Stepwise mutation of a nanobody against a MIP18 family-like protein

The target, a MIP18 family-like domain-containing protein from candidate-phyla bacteria: MRTEEEVIEILQMIIDPEVAMDIWTLGLVRKINIIDEKNICFVITYTSQMCPAGPAIQEAIRNEMLNIGFEHATIEVTFDPPWTMPEALKTMMGL

The starting nanobody: EVQLVESGGGVVQPGGSLRLSCVASRIIERFDGGAWYRQTPGNQRDWLATITPRGRPFYADSVKGRFTVSRDNAKNTVYLQMNSLRPEDTALYYCRDTLTGYWGQGTLVTVSS

This is the structural model for those sequences.
Amino acid sequence: MRTEEEVIEILQMIIDPEVAMDIWTLGLVRKINIIDEKNICFVITYTSQMCPAGPAIQEAIRNEMLNIGFEHATIEVTFDPPWTMPEALKTMMGL
Amino acid sequence: EVQLVESGGGVVQPGGSLRLSCVASRIIERFDGGAWYRQTPGNQRDWLATITPRGRPFYADSVKGRFTVSRDNAKNTVYLQMNSLRPEDTALYYCRDTLTGYWGQGTLVTVSS
């Protein structure tokens, strides 16, 4: 069964092209729920509600999850609360 | 801009080995995530292996135990060591940079007696 740590390493490879940063570091992934060996669920957000890269990000998540052995990757998108830059990212950027 | 160059393909007998290389032409300290795919005529590209920036490998069931993905950050290169090759491994092999999503041009592997 895949671990959350393995899933996070995969998410760190998925780039939001509007920001040129991975979706994990950017704080777009709000929940990871590994249901069983074949089923995983995510709750994600975007930096804005009209993110044109949204469909591509979701497809990338699904494809990567299928590659590592899941059969179903369900993705819920929420903007409540709205996205804000994570404090760890602000520190890394010197903001 | 990223330019990916695969190399190391060739003709090998069943049971033989090959090592593929993928060099990224980028001004970065390390290759980001790297992935290997292969394609036969008329079919979609099949995922084979991924290596994360931290070096964790993942494999398709079809190649697990026979193929090993690795990286050399000093050379900005990702490798695919292919052992115990079979005729069904004959394909055009591609690498992909996970940062940009770009593909290389591919290197041909032929496994035949």
């Amino acid at each position: 069964m895949r671990t959350e740590e393995e899933v996070i390493e995969i998410l760190q490879m998925i780039i939001d092209p509007e920001v040129a940063m991975d979706i994990w570091t950017l704080g777009l992934v709000r929940k990871i729920n590994i249901i069983d060996e074949k089923n995983i669920c995510f709750v994600i957000t975007y930096t804005s509600q009209m993110c044109p890269a949204g469909p591509a990000i979701q497809e990338a998540i699904r494809n990567e999850m299928l590659n590592i052995g899941f059969e179903h990757a369900t993705i819920e998108v929420t903007f409540d609360p709205p996205w804000t830059m994570p404090e760890a990212l602000k520190t890394m950027m010197g903001l | 801009e990223v330019q990916l160059v695969e190399s190391g393909g060739g003709v090998v007998q069943p049971g033989g080995s090959l090592r593929l290389s993928c060099v990224a032409s980028r001004i970065i300290e390390r290759f980001d995530g790297g992935a290997w795919y292969r394609q036969t005529p008329g079919n979609q590209r099949d995922w084979l292996a991924t290596i994360t920036p931290r070096g964790r490998p993942f494999y398709a069931d079809s190649v697990k135990g026979r193929f090993t993905v690795s990286r050399d950050n000093a050379k900005n290169t990702v490798y695919l060591q292919m052992n115990s090759l079979r005729p069904e491994d004959t394909a055009l092999y591609y690498c992909r940079d996970t940062l940009t999503g770009y593909w290389g041009q591919g290197t041909l592997v032929t496994v035949s007696s």

The site is largely helical. In the binder's CDR2, Arg56 forms salt bridges with target Glu5 and Glu9, Thr52 hydrogen-bonds to Glu9, and Phe58 lies against Arg2, Glu6, Ile10 and Ile68. Binder Thr50, Thr52, Pro53 and Thr98 gather around target Met13, while Leu99 of CDR3 meets Ile15 in a target loop.

Residues are numbered sequentially along each chain, not by an antibody scheme. All structures and binding outcomes here are computational estimates, and none has been measured. Each step mutates the best binder so far, called the incumbent.

Step 1. Carrying p.Glu29Ser, p.Pro57Leu and p.Leu99Asn, the binder is predicted to be impaired in binding relative to the starting design. Positions 29 and 57 make no lasting target contact before or after. Leu99 rests against target Ile15, which the polar Asn99 only grazes. That loss may contribute, but the three mutations cannot be separated here. None is kept.

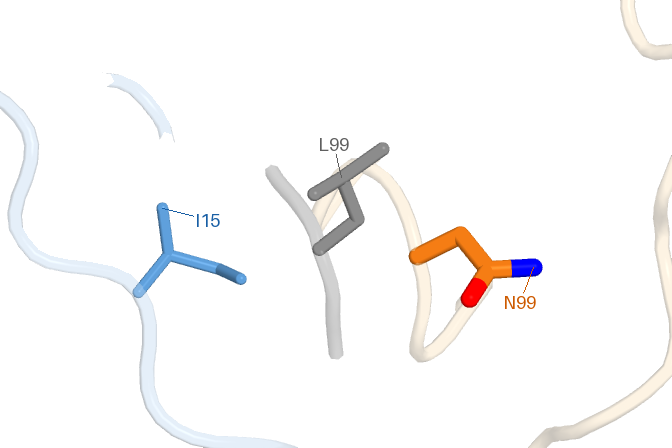
The p.Leu99Asn mutation beside target Ile15, with the old side chain gray, the new one orange and target residues blue. Only one of the repeated predictions is pictured each time, with dashes for its possible hydrogen bonds; the text goes by what most predictions agree on, which may be fewer bonds.

Step 2. With p.Ile51Leu, p.Pro53Leu, p.Phe58His and p.Leu99Tyr, the binder appears in the model to bind far less tightly. It cannot be placed reliably on the target, so its new contacts are unknown. One plausible cause is that the more polar His58 poorly replaces Phe58 against target Ile10 and Ile68, although residues beside target Met13 and Ile15 change too. The incumbent stands.

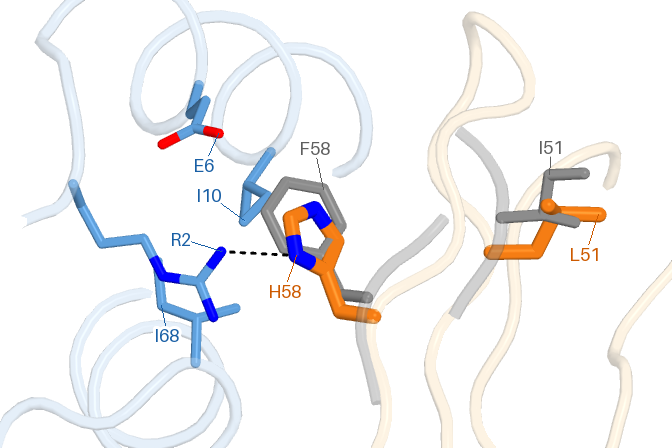
The p.Phe58His and p.Ile51Leu mutations, with target Arg2, Glu6, Ile10 and Ile68.

Step 3. Given p.Gly33Ser, p.Thr50Asn and p.Arg56Thr, the model expects greatly diminished binding and finds no dependable arrangement of the complex. Short, neutral threonine cannot reproduce the salt bridges from Arg56 to target Glu5 and Glu9. Both Gly33 and Thr50 adjoin target Met13, so their replacement may also matter. All three mutations are discarded.

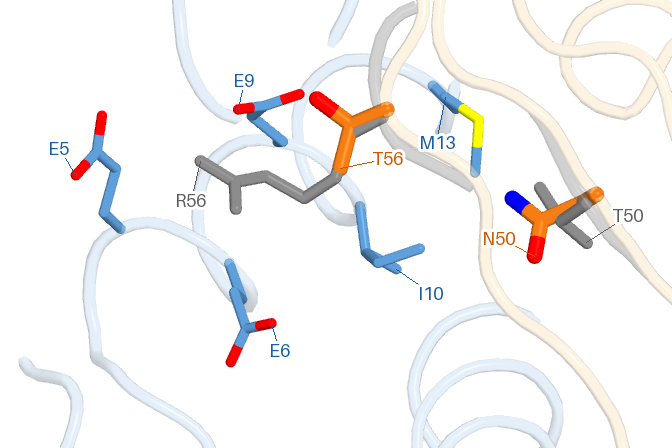
The p.Arg56Thr and p.Thr50Asn mutations, superimposed on the earlier pose, near target Glu5, Glu9 and Met13.

Step 4. Carrying p.Asp32Thr, p.Arg54Lys and p.Pro57Leu, the binder shows improved predicted binding. Thr32 brushes target Ile15, where Asp32 has no steady contact. Lys54 lies against target Glu9 as the arginine does, and Leu57 stays off the interface. Elsewhere, binder Thr98 gains a hydrogen bond to the backbone of target Met13. Removing an aspartate near an acidic target may help, but no mutation can be credited alone. This variant becomes the incumbent.

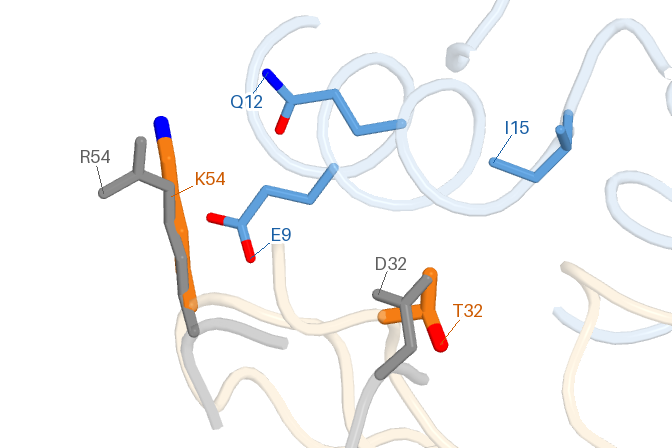
The p.Arg54Lys and p.Asp32Thr mutations, with target Glu9, Gln12 and Ile15.

Step 5. With p.Leu99Asn alone, the binder is predicted to bind about as tightly as the incumbent. Asparagine now sits against target Ile15 much as leucine does, suggesting that this contact needs no strictly hydrophobic partner. The result also cautions against blaming Asn99 for step 1, although the background differs. Leu99 is retained.

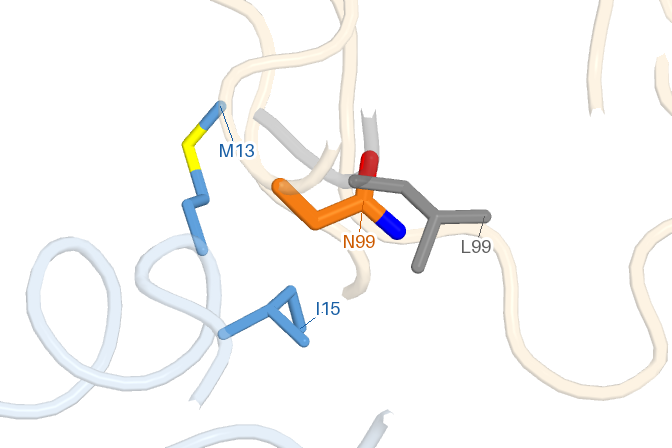
The p.Leu99Asn mutation beside target Met13 and Ile15.

Step 6. Given p.Thr32Val, the model expects essentially unaltered binding. Valine has threonine's shape without its hydroxyl. The faint contact with target Ile15 disappears, as does the hydrogen bond from binder Thr98 to the target Met13 backbone, so neither seems to contribute much. Thr32 stays.

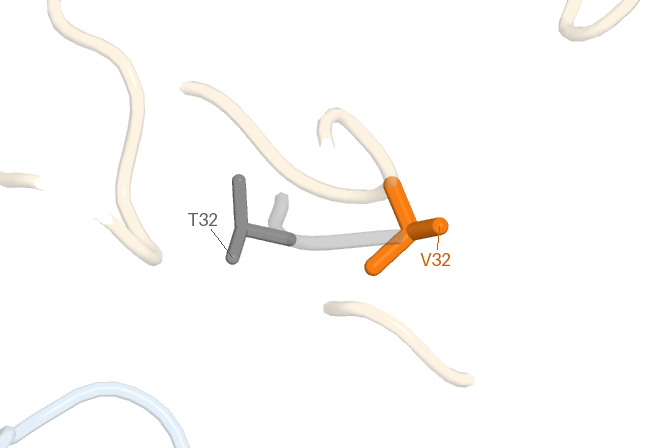
The p.Thr32Val mutation, with the old binder superimposed on the new pose and no target residue near enough to draw.

Step 7. Carrying p.Pro53Gly, the binder is predicted to be improved in binding. The contacts do not explain this: glycine gives up proline's packing against target Met13, and the hydrogen bond from binder Thr98 is again lost. A more flexible backbone may let CDR2 settle more comfortably on the helix. Gly53 is carried forward.

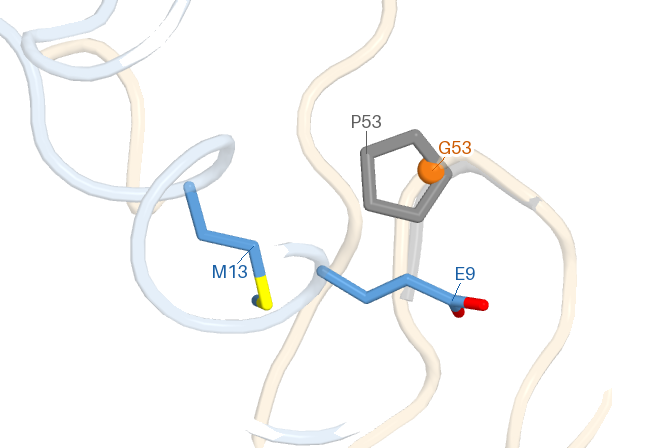
The p.Pro53Gly mutation near target Glu9 and Met13.

Step 8. With p.Arg30Ser, p.Phe31Ser, p.Leu99Asn and p.Thr100Phe, the binder appears in the model to bind more tightly. Whereas Thr100 has no steady partner, Phe100 covers target Ile15, Pro17 and Ala56, a nonpolar patch suited to an aromatic ring. Leu99 meets only Ile15, but Asn99 also reaches target Ile14 and Ala60 and hydrogen-bonds to the Ile15 backbone. Neither serine engages the target, and a salt bridge that the incumbent makes from Arg30 to target Asp22 is lost. The broader CDR3 contact probably outweighs that loss, though individual contributions are unresolved. All four mutations enter the incumbent.

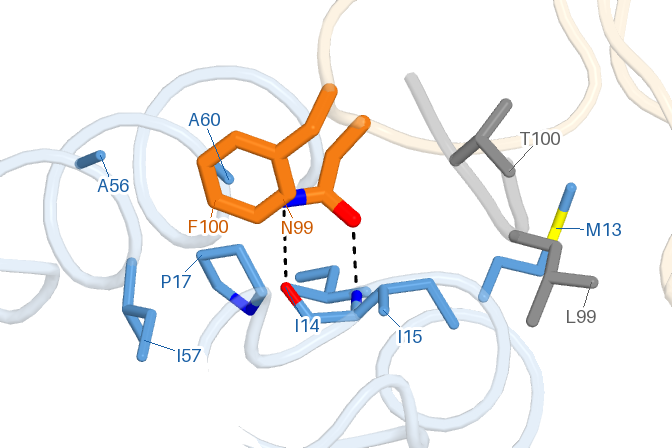
The p.Leu99Asn and p.Thr100Phe mutations, with the old binder superimposed on the new pose, among target Ile14, Ile15, Pro17, Ala56 and Ala60.

Step 9. Given p.Phe58Tyr, the model expects sharply diminished binding. Tyrosine still contacts target Glu6, Ile10 and Ile68, but it loses Arg2, and the binder sits differently. Since only a hydroxyl has been added, this partly hydrophobic site seems to have little tolerance for extra length or polarity. Phe58 is retained.

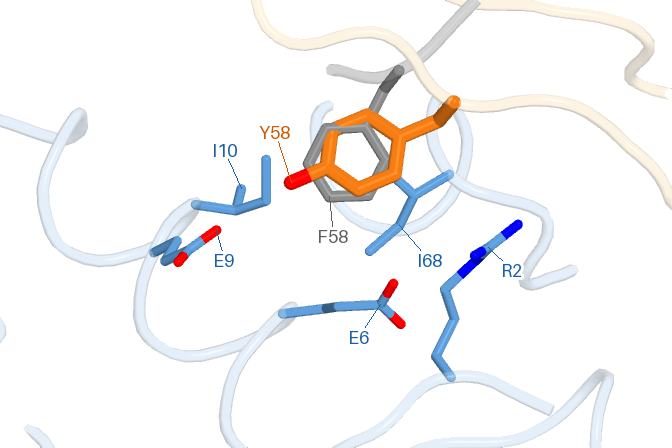
The p.Phe58Tyr mutation among target Arg2, Glu6, Ile10 and Ile68.

Step 10. Carrying p.Gly34Phe, p.Thr50Tyr, p.Phe58Leu and p.Phe100Tyr, the binder is severely impaired in predicted binding. Tyr50 extends beyond target Met13 to Ile10 and Ile68 and hydrogen-bonds to Glu64 and Asn67. However, Leu58 loses target Arg2 and Ile68, Tyr100 leaves the nonpolar patch, and Phe34 lacks glycine's slight contact with Met13. Binder Lys64 also approaches the like-charged target Arg2. The gains at one position apparently cannot offset these changes, and the set is discarded.

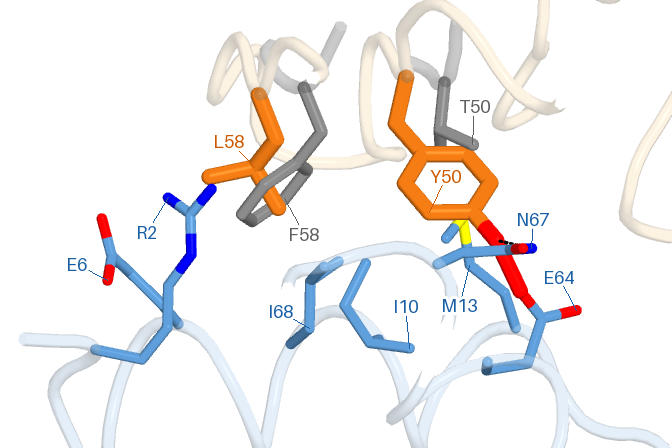
The p.Phe58Leu and p.Thr50Tyr mutations, with target Ile10, Met13, Glu64, Asn67 and Ile68.

Step 11. With p.Ile51Glu, p.Arg56Lys, p.Phe58Tyr and p.Phe100Trp, the binder is predicted to bind much less tightly, in an altered orientation. Lys56 lies against target Met13 instead of pairing with Glu5 and Glu9, while Glu51 and Trp100 make no lasting contact. Tyr58 gains a hydrogen bond to target Glu9 but loses Arg2. Because Tyr58 is costly alone, the effect of the others is uncertain. The incumbent stands.

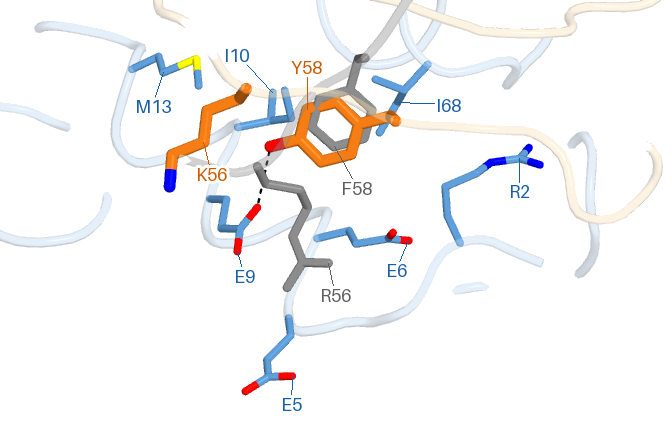
The p.Phe58Tyr and p.Arg56Lys mutations near target Arg2, Glu5, Glu9 and Met13.

Step 12. Given p.Gly33Leu, p.Ile51Ser and p.Thr52Ile, the model expects greatly diminished binding and yields no trustworthy complex. Isoleucine lacks the hydroxyl with which Thr52 can hydrogen-bond to target Glu9. Gly33 and Ile51 only skim target Met13, but adding bulk at one and removing it at the other may distort the loops. None is kept.

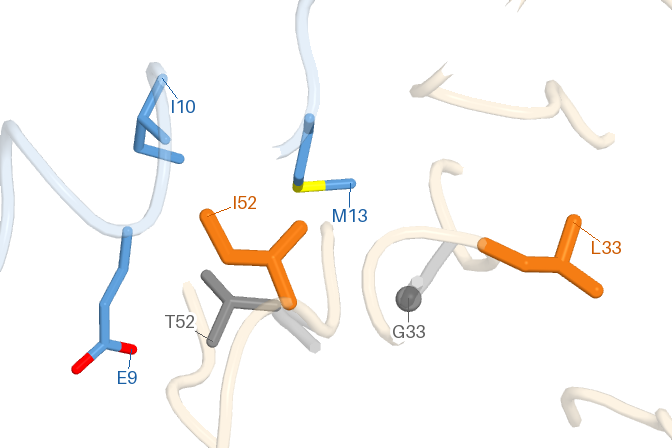
The p.Thr52Ile and p.Gly33Leu mutations, superimposed on the earlier pose, near target Glu9, Ile10 and Met13.

Step 13. Carrying p.Phe58Asp, the binder is predicted to be severely impaired in binding, with no reliable placement. Aspartate removes the ring that covers target Ile10 and Ile68 and would bring a negative charge near Glu6. Together with step 9, this suggests a need for a nonpolar ring of closely matched size. Phe58 stays.

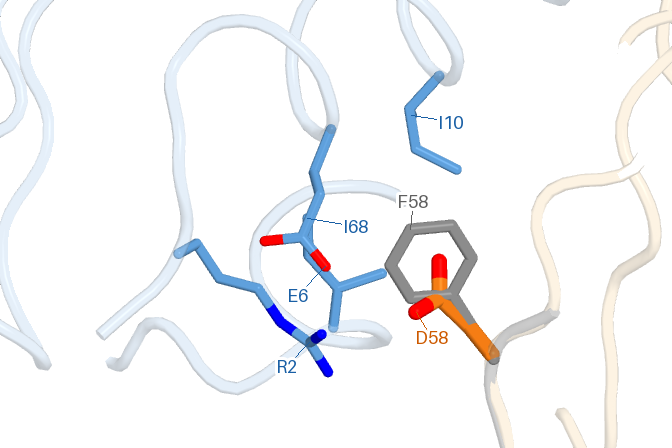
The p.Phe58Asp mutation, superimposed on the earlier pose, among target Arg2, Glu6, Ile10 and Ile68.

Step 14. With p.Asn99Arg, the binder appears in the model to bind far less tightly. Arginine keeps contact with target Ile15 but forfeits the backbone hydrogen bond and the packing against Ile14 and Ala60. Leucine and asparagine are both tolerated here, so arginine's length and charge probably suit this nonpolar niche poorly. Asn99 is retained.

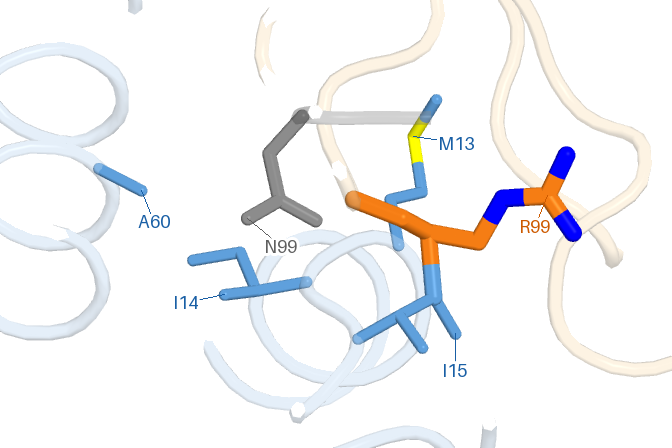
The p.Asn99Arg mutation beside target Ile14, Ile15 and Ala60.

Step 15. Given p.Arg56Lys, p.Phe58Tyr and p.Phe100Ile, the model expects much diminished binding and repositions the binder. Lys56 keeps the salt bridge to target Glu9 but not to Glu5, and Tyr58 again loses Arg2. Ile100 leaves the patch around target Pro17 and merely grazes Asn63. Tyr58 could account for the decline by itself, so the other two mutations remain hard to judge. The set is discarded.

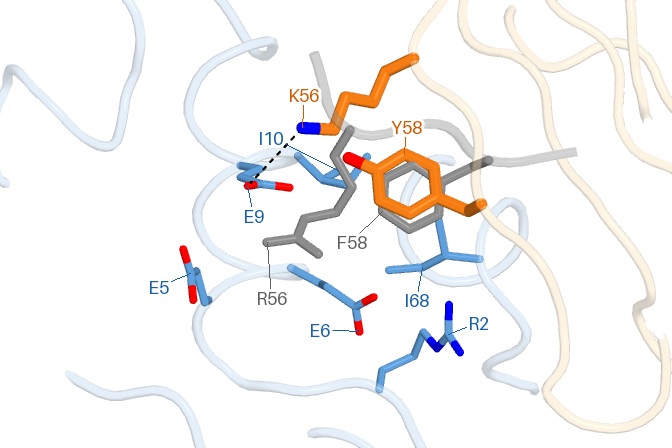
The p.Phe58Tyr and p.Arg56Lys mutations, with target Arg2, Glu5, Glu9 and Ile68.

Step 16. Carrying p.Thr32Phe, the binder is greatly impaired in predicted binding and cannot be positioned with confidence. Thr32 has no steady target contact in the incumbent, so lost contacts offer no explanation. Since aspartate, threonine and valine are all accommodated, the large ring may disturb CDR1 or its neighbors. Thr32 stays.

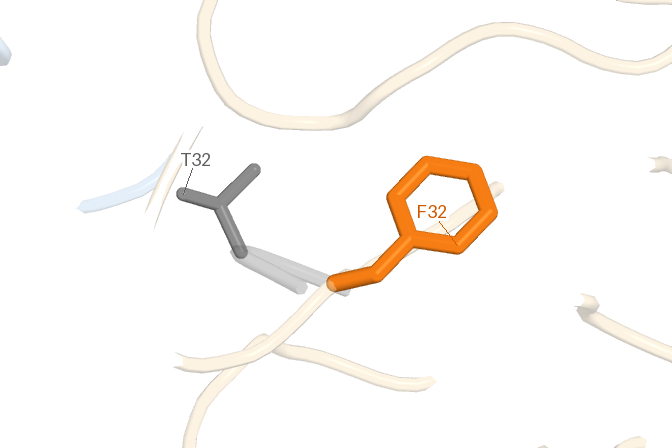
The p.Thr32Phe mutation, superimposed on the earlier pose, with no target residue near enough to draw.

The best design is the one from step 8. It carries p.Arg30Ser, p.Phe31Ser, p.Asp32Thr, p.Pro53Gly, p.Arg54Lys, p.Pro57Leu, p.Leu99Asn and p.Thr100Phe. It is predicted to bind far better than the starting nanobody, and its interface is modelled with confidence.

Its sequence: EVQLVESGGGVVQPGGSLRLSCVASRIIESSTGGAWYRQTPGNQRDWLATITGKGRLFYADSVKGRFTVSRDNAKNTVYLQMNSLRPEDTALYYCRDTNFGYWGQGTLVTVSS

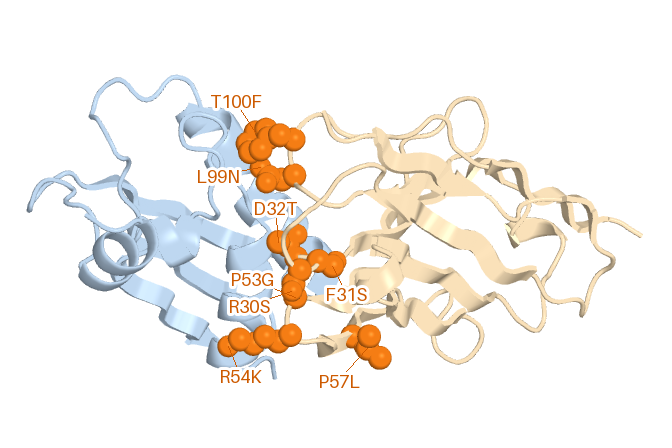
The whole final complex, with the target pale blue, the binder pale orange and side chains that differ from the start as orange spheres.

The predictions favor a binder that holds the target's helices with CDR2 and the adjoining loop with CDR3. The clearest preference is for phenylalanine at binder position 58, against target Ile10 and Ile68. The best design also pairs Arg56 with target Glu5 and Glu9, places Thr52 and Lys54 at Glu9, and rests Thr50 on Met13 and framework Trp47 on Asn67, though none of these is tested alone. Glycine is preferred to proline at binder position 53.

In CDR3, the predictions favor compact Asn99, bonded to the target Ile15 backbone, together with Phe100 over target Ile15, Pro17 and Ala56, and Thr98 alongside Ile15. They disfavor tyrosine or aspartate at binder position 58, arginine at 99 and a bulky ring at 32, even though that last position lies outside the interface.